Mutations in a minibinder against an Actinomycetes DUF4186 protein

The site on this target, a DUF4186 domain-containing protein from Actinomycetes, posed a problem of mixed chemistry. Arginines, many of them in loops, lay among aromatic rings, a proline and several cysteines, so a binder had to accommodate positive charge and nonpolar surface side by side.

Target sequence: MPDPAEIDDRIDRATARPFGRRFHLRGRERATAELRGQQTMRAHAAEIIAERLAPAEPRNDGRQTPYRNHPVFVAQHATATCCRNCLETWHGIAKGHRLDRGERAYVVEVIGRWIDRGLETSTAGRTRGAPPRAGREGGPEGGG

Starting binder, 66 residues: QVRFESDQDMLLVLSEFMAHQGPEGSRKLKEFIRVFREKGAEAAEETFIELMGEPALELLDYLEDQ

The two are predicted to dock like this:
Amino acid sequence: MPDPAEIDDRIDRATARPFGRRFHLRGRERATAELRGQQTMRAHAAEIIAERLAPAEPRNDGRQTPYRNHPVFVAQHATATCCRNCLETWHGIAKGHRLDRGERAYVVEVIGRWIDRGLETSTAGRTRGAPPRAGREGGPEGGG
Amino acid sequence: QVRFESDQDMLLVLSEFMAHQGPEGSRKLKEFIRVFREKGAEAAEETFIELMGEPALELLDYLEDQ
């Protein structure tokens, strides 16, 4: 496991990419992360990674990770942990082998740190200081 | 609804998406770039949807909501 500073640097590089910087912890996914908590998000990430990314040749690699419905999925796109090509290019983890325990733990920590950063950020939405919109992203407010 | 800051932003974002889809994505990326250069961003976006199918629609829908 790289030290915390190295992990943060890798996240910074991944999220600075044109593709990566389009992904933010917002709306329903942010609400889920807030409700479930950091420990649960890492547990979910560990399950998702072990089942979907860890195999030596994941089924439909690069096309399996959704963009919505779980904070882990958004994090995977933001941090380039969404497919084996991304892992190789951005994290130096070669393709062609099942991810070992250390590699899985590293990927989970990258995901978890990105989610933690998102939870520490203001909930101001896009560009407004006004309360969050209640509409499509306002599940918590609409929910009640 | 503008999903991208510019035509260049669209080119970079969608190219990166396609490049990480394995050999099939890399092959399709060449066609996407050609259409962008020859016919412009709007035609290239249509081509992206044709080439990638449902994954393209899911991505574009997500970006529009941001």
């Amino acid at each position: 496991m790289p030290d915390p500073a190295e992990i943060d640097d890798r996240i910074d590089r991944a999220t600075a990419r044109p593709f990566g910087r389009r992904f933010h912890l917002r709306g329903r996914e942010r609400a889920t992360a807030e409700l479930r908590g950091q420990q649960t998000m890492r547990a979910h990430a560990a399950e998702i990674i072990a089942e979907r990314l860890a195999p030596a040749e994941p089924r439909n690699d690069g096309r399996q990770t959704p963009y919505r419905n779980h904070p882990v999925f958004v994090a995977q796109h933001a941090t380039a942990t969404c497919c084996r090509n991304c892992l190789e290019t951005w994290h130096g983890i070669a393709k062609g082998h099942r991810l070992d325990r250390g590699e899985r733990a590293y990927v989970v920590e990258v995901i978890g740190r990105w989610i933690d950063r998102g939870l520490e950020t203001s909930t101001a939405g896009r560009t407004r200081g006004a309360p969050p919109r209640a509409g499509r992203e306002g599940g918590p407010e609409g929910g009640g | 609804q503008v999903r991208f800051e510019s035509d260049q932003d669209m080119l970079l974002v969608l190219s990166e998406f396609m490049a990480h889809q394995g050999p099939e994505g890399s092959r399709k990326l060449k066609e996407f770039i050609r259409v962008f250069r020859e016919k412009g961003a709007e035609a290239a976006e249509e081509t992206f949807i044709e080439l990638m199918g449902e994954p393209a629609l899911e991505l574009l829908d997500y970006l529009e909501d941001q």

All structures were computed, and each effect was inferred by comparing modelled interfaces, with nothing measured experimentally.

In the starting model, helix 1 of the binder lay along target residues R17, P18, F19, R21 and R22 and reached target G62, N85 and C86. Binder helix 4 met target F19, R22, F23, Y67 and R68. Each candidate was made from, and compared with, the best design up to that point, called the template. Below, residues belong to the binder unless marked as the target's.

1. With D61->S in helix 4, the candidate was expected to bind about as well as the template. D61 had formed a salt bridge with target R68 and hydrogen-bonded to it through its own backbone, whereas the serine made no consistent target contact. The salt bridge therefore appeared dispensable, perhaps because D65 also paired with that arginine. The template was unchanged.

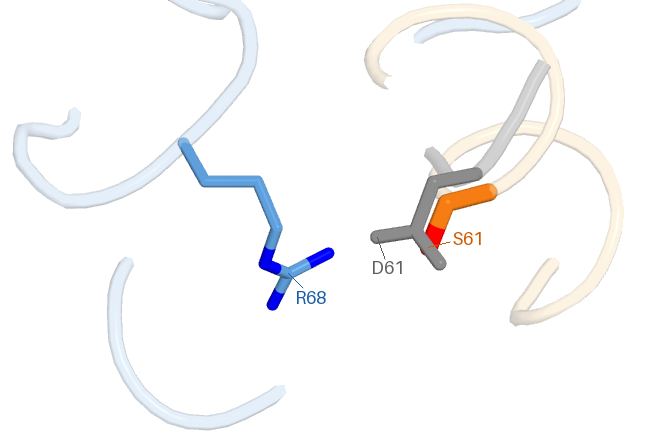
D61->S beside target R68, with the old side chain in gray, the new one in orange and the target in blue. These views use one predicted model apiece and draw its polar contacts as dashes; some don't hold up in repeat predictions, and the text doesn't count them.

2. L59->M, also in helix 4, left the predicted binding essentially unchanged. Like the leucine, methionine rested against target F19 and Y67, although V13 lost its packing with target R22 and D65 its packing with target R68. A flexible nonpolar chain of similar size seemed an adequate substitute against these rings. L59 was retained.

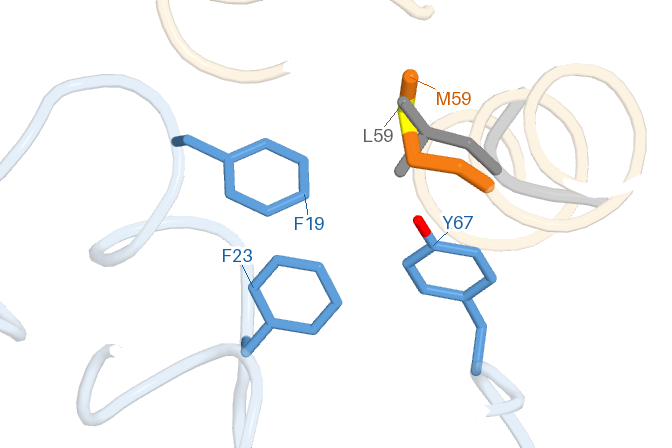
L59->M with target F19, F23 and Y67.

3. The candidate combining E16->Y, H20->Q and L59->I was expected to be a far weaker binder. The model could not place it reliably, so its contacts were unknown. In the template, E16 had formed a salt bridge with target R17 and touched target F19, H20 had met target N85 and C86, and L59 had covered target F19 and Y67. Losing the acid or altering the packing around target F19 may have mattered, but no single mutation could be blamed. The set was discarded.

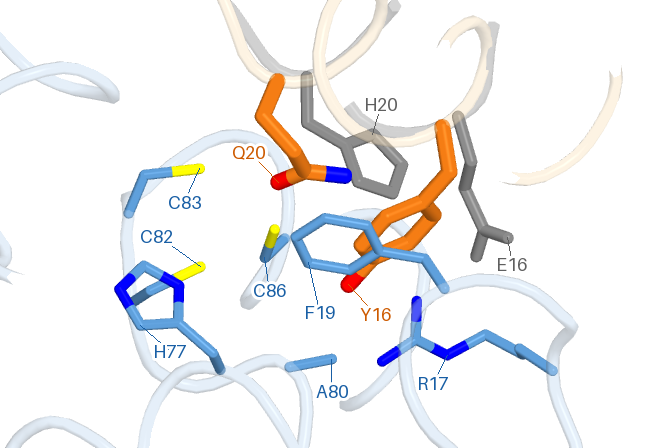
H20->Q and E16->Y laid onto the template's pose, with target residues including R17, F19, C83 and C86.

4. H20->Q alone, in helix 1, gave what was expected to be a stronger binder. Glutamine preserved the histidine's contact with target C86 and the hydrogen bond from the binder backbone to target N85, and it added packing against target F19 and C83. The slender, neutral amide probably fitted between the phenyl ring and the cysteines better than an imidazole had. Although Q66 lost a hydrogen bond to target R26, this candidate became the template.

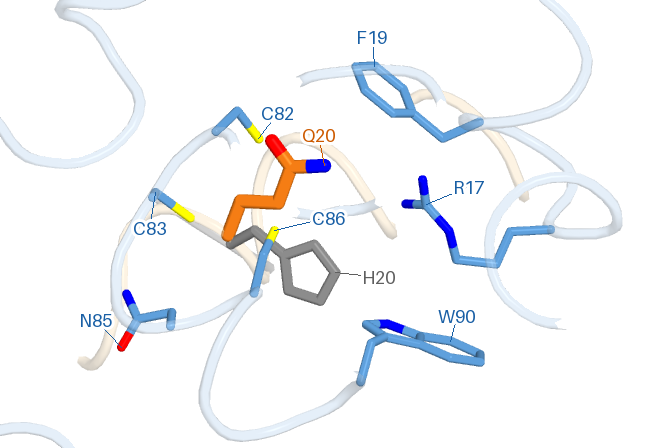
H20->Q among target residues including F19, C83, N85 and C86.

5. A much weaker binder was expected from Q20->E. The glutamate formed a salt bridge with target R17 and still touched target C86, but the packing with target F19 and C83 disappeared, as did the main-chain hydrogen bond to target N85. Because the two side chains are nearly the same shape, charge was the likely cause: a carboxylate is costly to strip of water and may have been drawn toward the arginine. Q20 stayed.

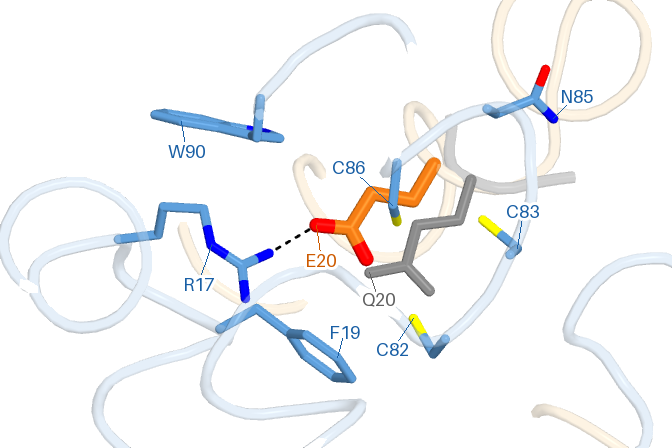
Q20->E with target residues including R17, F19, C83, N85 and C86.

6. Together, R3->E in the N-terminal loop and E58->Q in helix 4 produced a candidate expected to be a weaker binder. The backbone of R3 had hydrogen-bonded to target R22, which E3 only grazed, while Q58 lay against target Y67 as E58 had. Elsewhere, Q66 lost a hydrogen bond to the backbone of target R22, and Q21 gained contact with target R63. This comparison could not separate the two mutations, and the pair was not adopted.

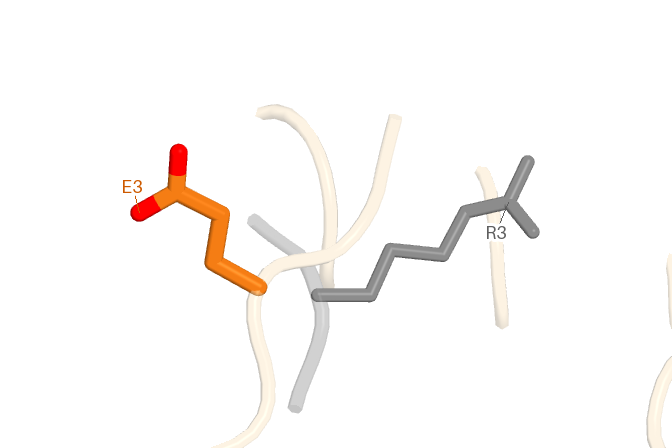
R3->E, with no target residue near enough to be drawn.

7. On its own, E58->Q was likewise expected to yield a weaker binder, so it could have accounted for the previous result. Both side chains packed against target Y67, and the contacts offered no explanation. One possibility was that the negative charge helped at a distance on this arginine-rich surface. E58 was kept.

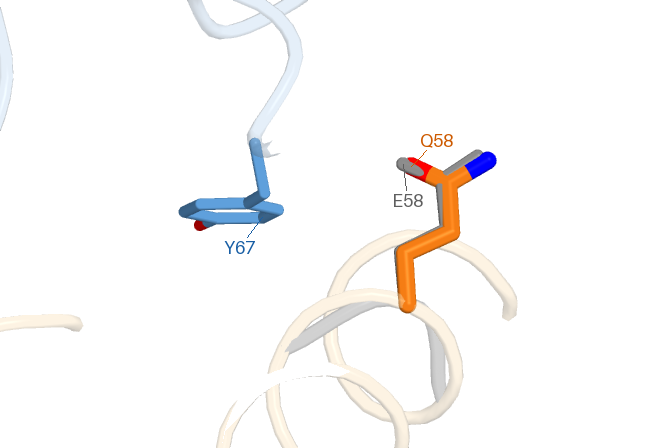
E58->Q beside target Y67, with the old binder laid onto the new pose.

8. The candidate carrying D9->E, E46->R and D61->S was expected to be a stronger binder. In helix 1, D9 had formed salt bridges with target R21 and R22, whereas the longer E9 paired only with target R22. S61 gave up the salt bridge to target R68 but here kept the backbone hydrogen bond, and position 46, in helix 3, had no lasting target contact before or after. Better reach by glutamate was plausible, since D61->S had been neutral in an earlier template, but the gain could not be assigned. All three mutations entered the template.

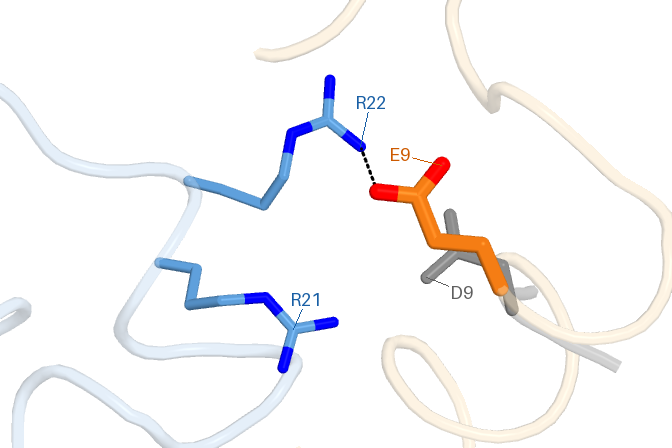
D9->E with target R21 and R22.

9. R3->E with K30->P was expected to make a stronger binder. Position 3 kept its main-chain hydrogen bond to target R22, position 30 in helix 2 stayed clear of the target, and Q21 gained a hydrogen bond to the backbone of target G62. The charge reversal may have eased repulsion from the target's arginines, or the proline may have adjusted the binder's fold. Neither was tested alone, and both were carried forward.

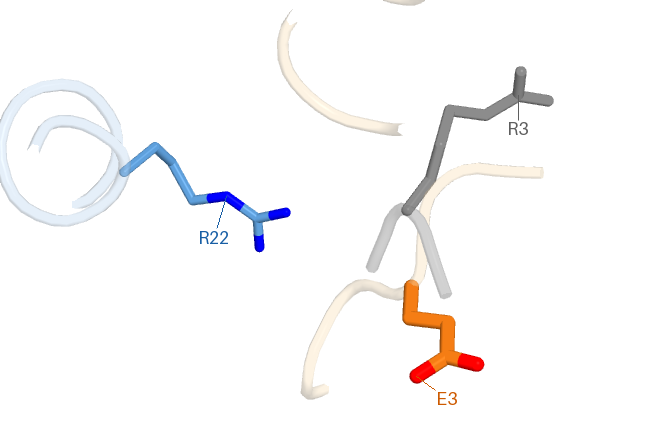
R3->E beside target R22.

10. After L59->R, the candidate was expected to be a far weaker binder. The arginine left target F19 and Y67 and lay against target R63 instead. Y62 lost its packing with target F23 and R68, and Q20 its backbone hydrogen bond to target N85. New contacts, from V13 to target R22, A19 to target N85 and L63 to target F23, evidently did not compensate. A positive charge seemed ill suited to an aromatic patch bordered by arginines, and the leucine remained.

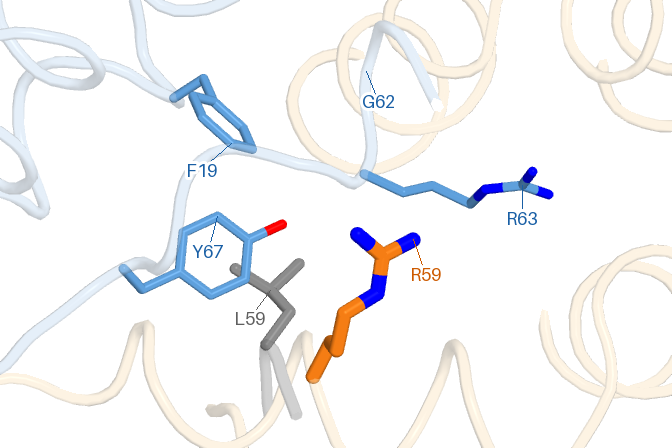
L59->R with target F19, G62, R63 and Y67.

11. No clear change in binding was expected from L12->Y in helix 1. Tyrosine packed on target P18, just as leucine had, and reached nothing new. The position apparently had room for a ring but gained little from it. The template kept L12.

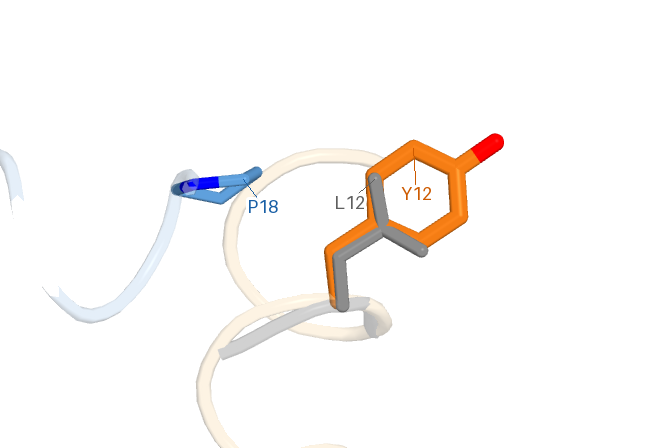
L12->Y beside target P18.

12. E16->D, Q21->M and S61->Y together were expected to give a weaker binder. The shorter D16 lost the salt bridge and packing with target R17, instead touching target P18 and F19 and hydrogen-bonding to the backbone of the latter. M21 lay against target G62 and R63 but lacked the glutamine's hydrogen bond to target G62, and Y61 no longer held target R68. V13 and E58 gained packing with target R22 and Y67, respectively. Each mutated position had lost a polar interaction, so any could have contributed, and none was adopted.

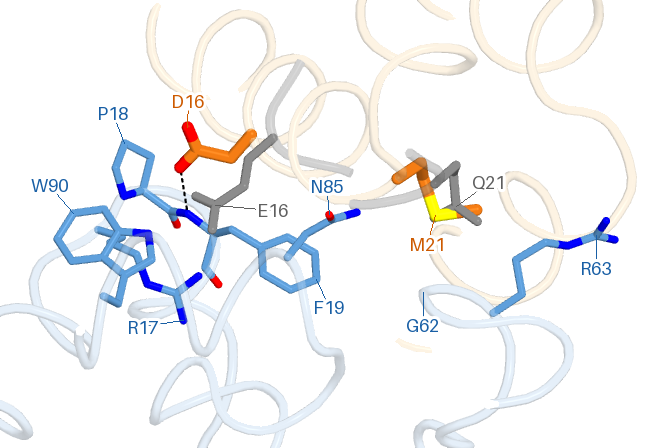
E16->D and Q21->M with target residues including R17, P18, F19, G62 and R63.

13. The pairing of E9->M with L59->F was expected to be a much weaker binder. Methionine gave up the salt bridge to target R22 and only brushed target P18, R21 and R22. F59 kept the leucine's contacts with target F19 and Y67 and added target F23. Around them, E5 paired with target R22, while E3 and Q21 lost their hydrogen bonds to target R22 and G62. The missing acid was a plausible cause, although crowding by the phenyl ring could not be excluded. The template stood.

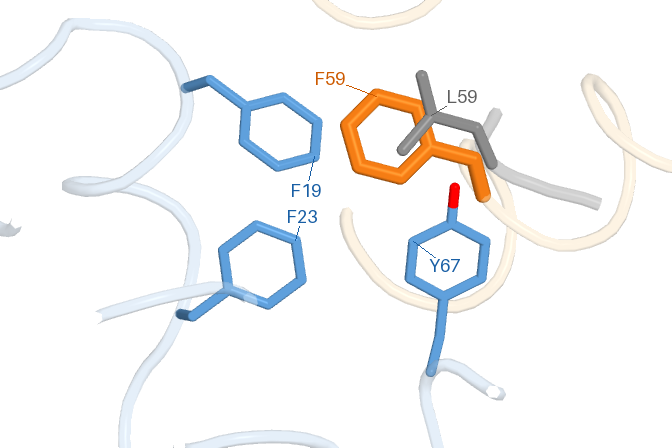
L59->F with target F19, F23 and Y67.

14. V13->W, in helix 1, resulted in a candidate expected to be a far weaker binder. Valine had sat against target P18 and F19, and no dependable pose emerged with tryptophan. The indole was probably too bulky for a spot where the helix came close to the target. V13 was retained.

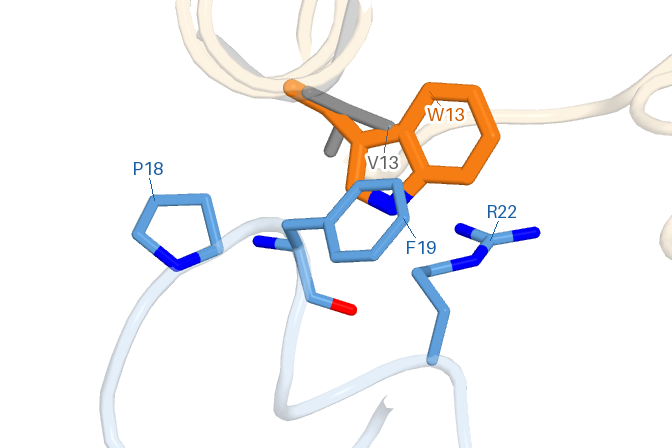
V13->W laid onto the template's pose, with target P18, F19 and R22.

15. A far weaker binder was also expected from E3->D, E9->F and Q66->L. All three original residues had made polar contacts with target R22. D3 no longer engaged the target, F9 replaced the salt bridge with packing on target P18 and R22, and the C-terminal L66 touched target R22 without the glutamine's hydrogen bonds to it. Q21 also lost its bond to target G62, although V13, E16 and E58 gained contacts. Depriving target R22 of polar partners was the likeliest explanation, with the share of each mutation unresolved. The candidate was set aside.

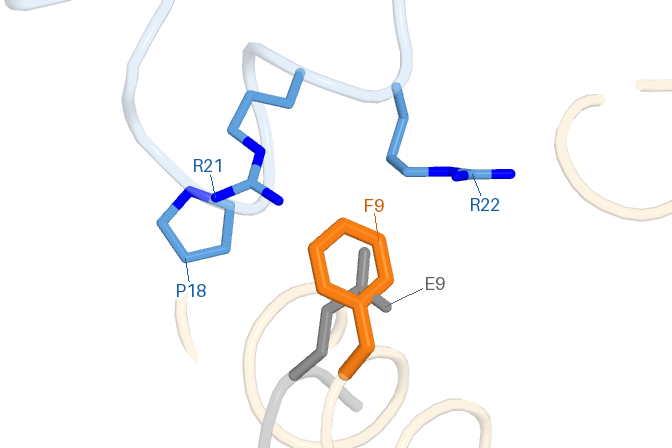
E9->F with target P18, R21 and R22.

16. With Y62->R in helix 4 and Q66->F, the design was expected to be a much weaker binder. Y62 had packed against target F23, Y67 and R68. The arginine hydrogen-bonded to the backbone of target Y67 and still touched target Y67 and R68, but it lost target F23 and brought its charge close to target R68. F66 let go of target R22 altogether. Repulsion and lost contacts may both have contributed, and neither mutation was kept.

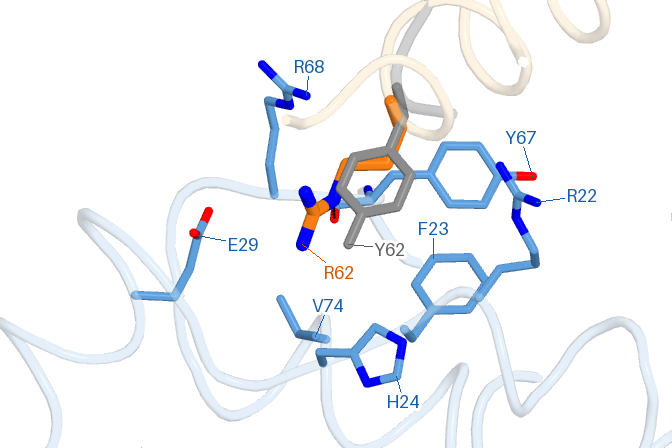
Y62->R with target residues including R22, F23, Y67 and R68.

17. E9->Y by itself was expected to give a far weaker binder. The ring lay against target P18 and R21, and the salt bridge with target R22 was gone. Added packing by V13 on target R22 and E58 on target Y67 did not offset this. The result agreed with the methionine and phenylalanine candidates and suggested that position 9 needed an acid. E9 was preserved.

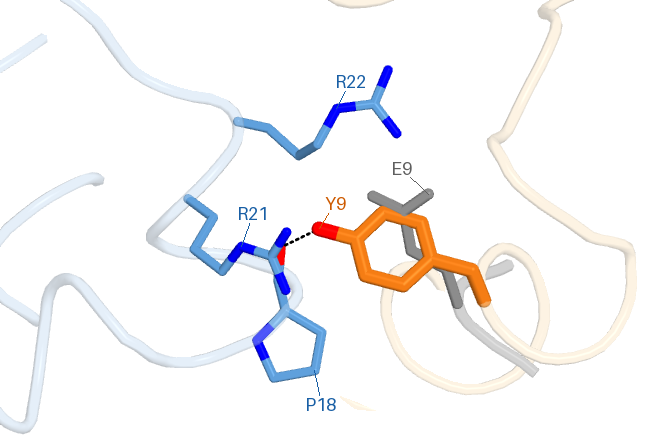
E9->Y with target P18, R21 and R22.

18. Combining L59->K, L63->W and D65->E in helix 4 was expected to produce a much weaker binder. In the template, L59 had covered target F19 and Y67, L63 had rested on target R22, and D65 had paired with target R68. The candidate had no trustworthy pose to compare with these. Lysine may have been as unsuitable as arginine at position 59, and tryptophan may have been too large, but the effects were not separable. The template was left as it was.

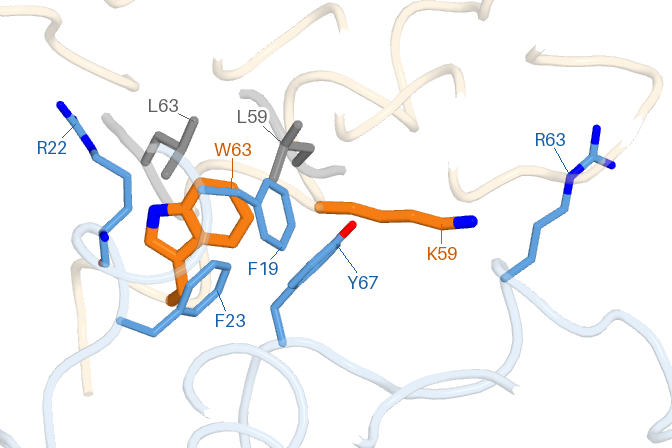
L63->W and L59->K laid onto the template's pose, with target F19, R22, F23, R63 and Y67.

The best design overall was candidate 9, which carried R3->E, D9->E, H20->Q, K30->P, E46->R and D61->S. It was expected to be a far stronger binder than the starting design, and its interface was modelled with confidence.

Final binder: QVEFESDQEMLLVLSEFMAQQGPEGSRKLPEFIRVFREKGAEAAERTFIELMGEPALELLSYLEDQ

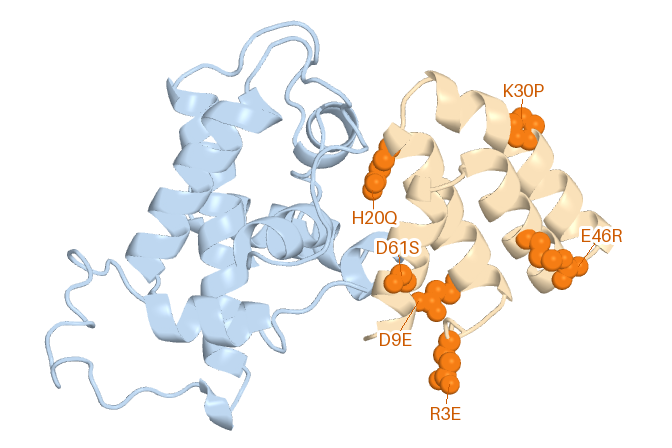
The final complex, with the target in pale blue, the binder in pale orange and the side chains that differ from the start as orange spheres.

For this target, the predictions favored a nonpolar center with acidic and amide side chains around it. Target F19 was enclosed by V13, F17 and L59, with Y62 against the neighboring target F23 and Y67. The preferred side chains were a compact one at position 13, leucine or methionine at 59, and a neutral glutamine at 20, where target F19 met the cysteines. An acid at position 9, facing target R22, had the clearest support among the charged contacts, and glutamate also outperformed glutamine at 58. The predictions further favored keeping E16 at target R17, Q21 at target G62, Y62 and D65 at target R68, and Q66 at target R22, although these were changed only in combinations. Positions 12 and 61 tolerated tyrosine and serine, respectively. The changes to avoid were tryptophan at 13, a negative charge at 20, an uncharged replacement for the acid at 9, and a positive charge at 59 or, less certainly, at 62.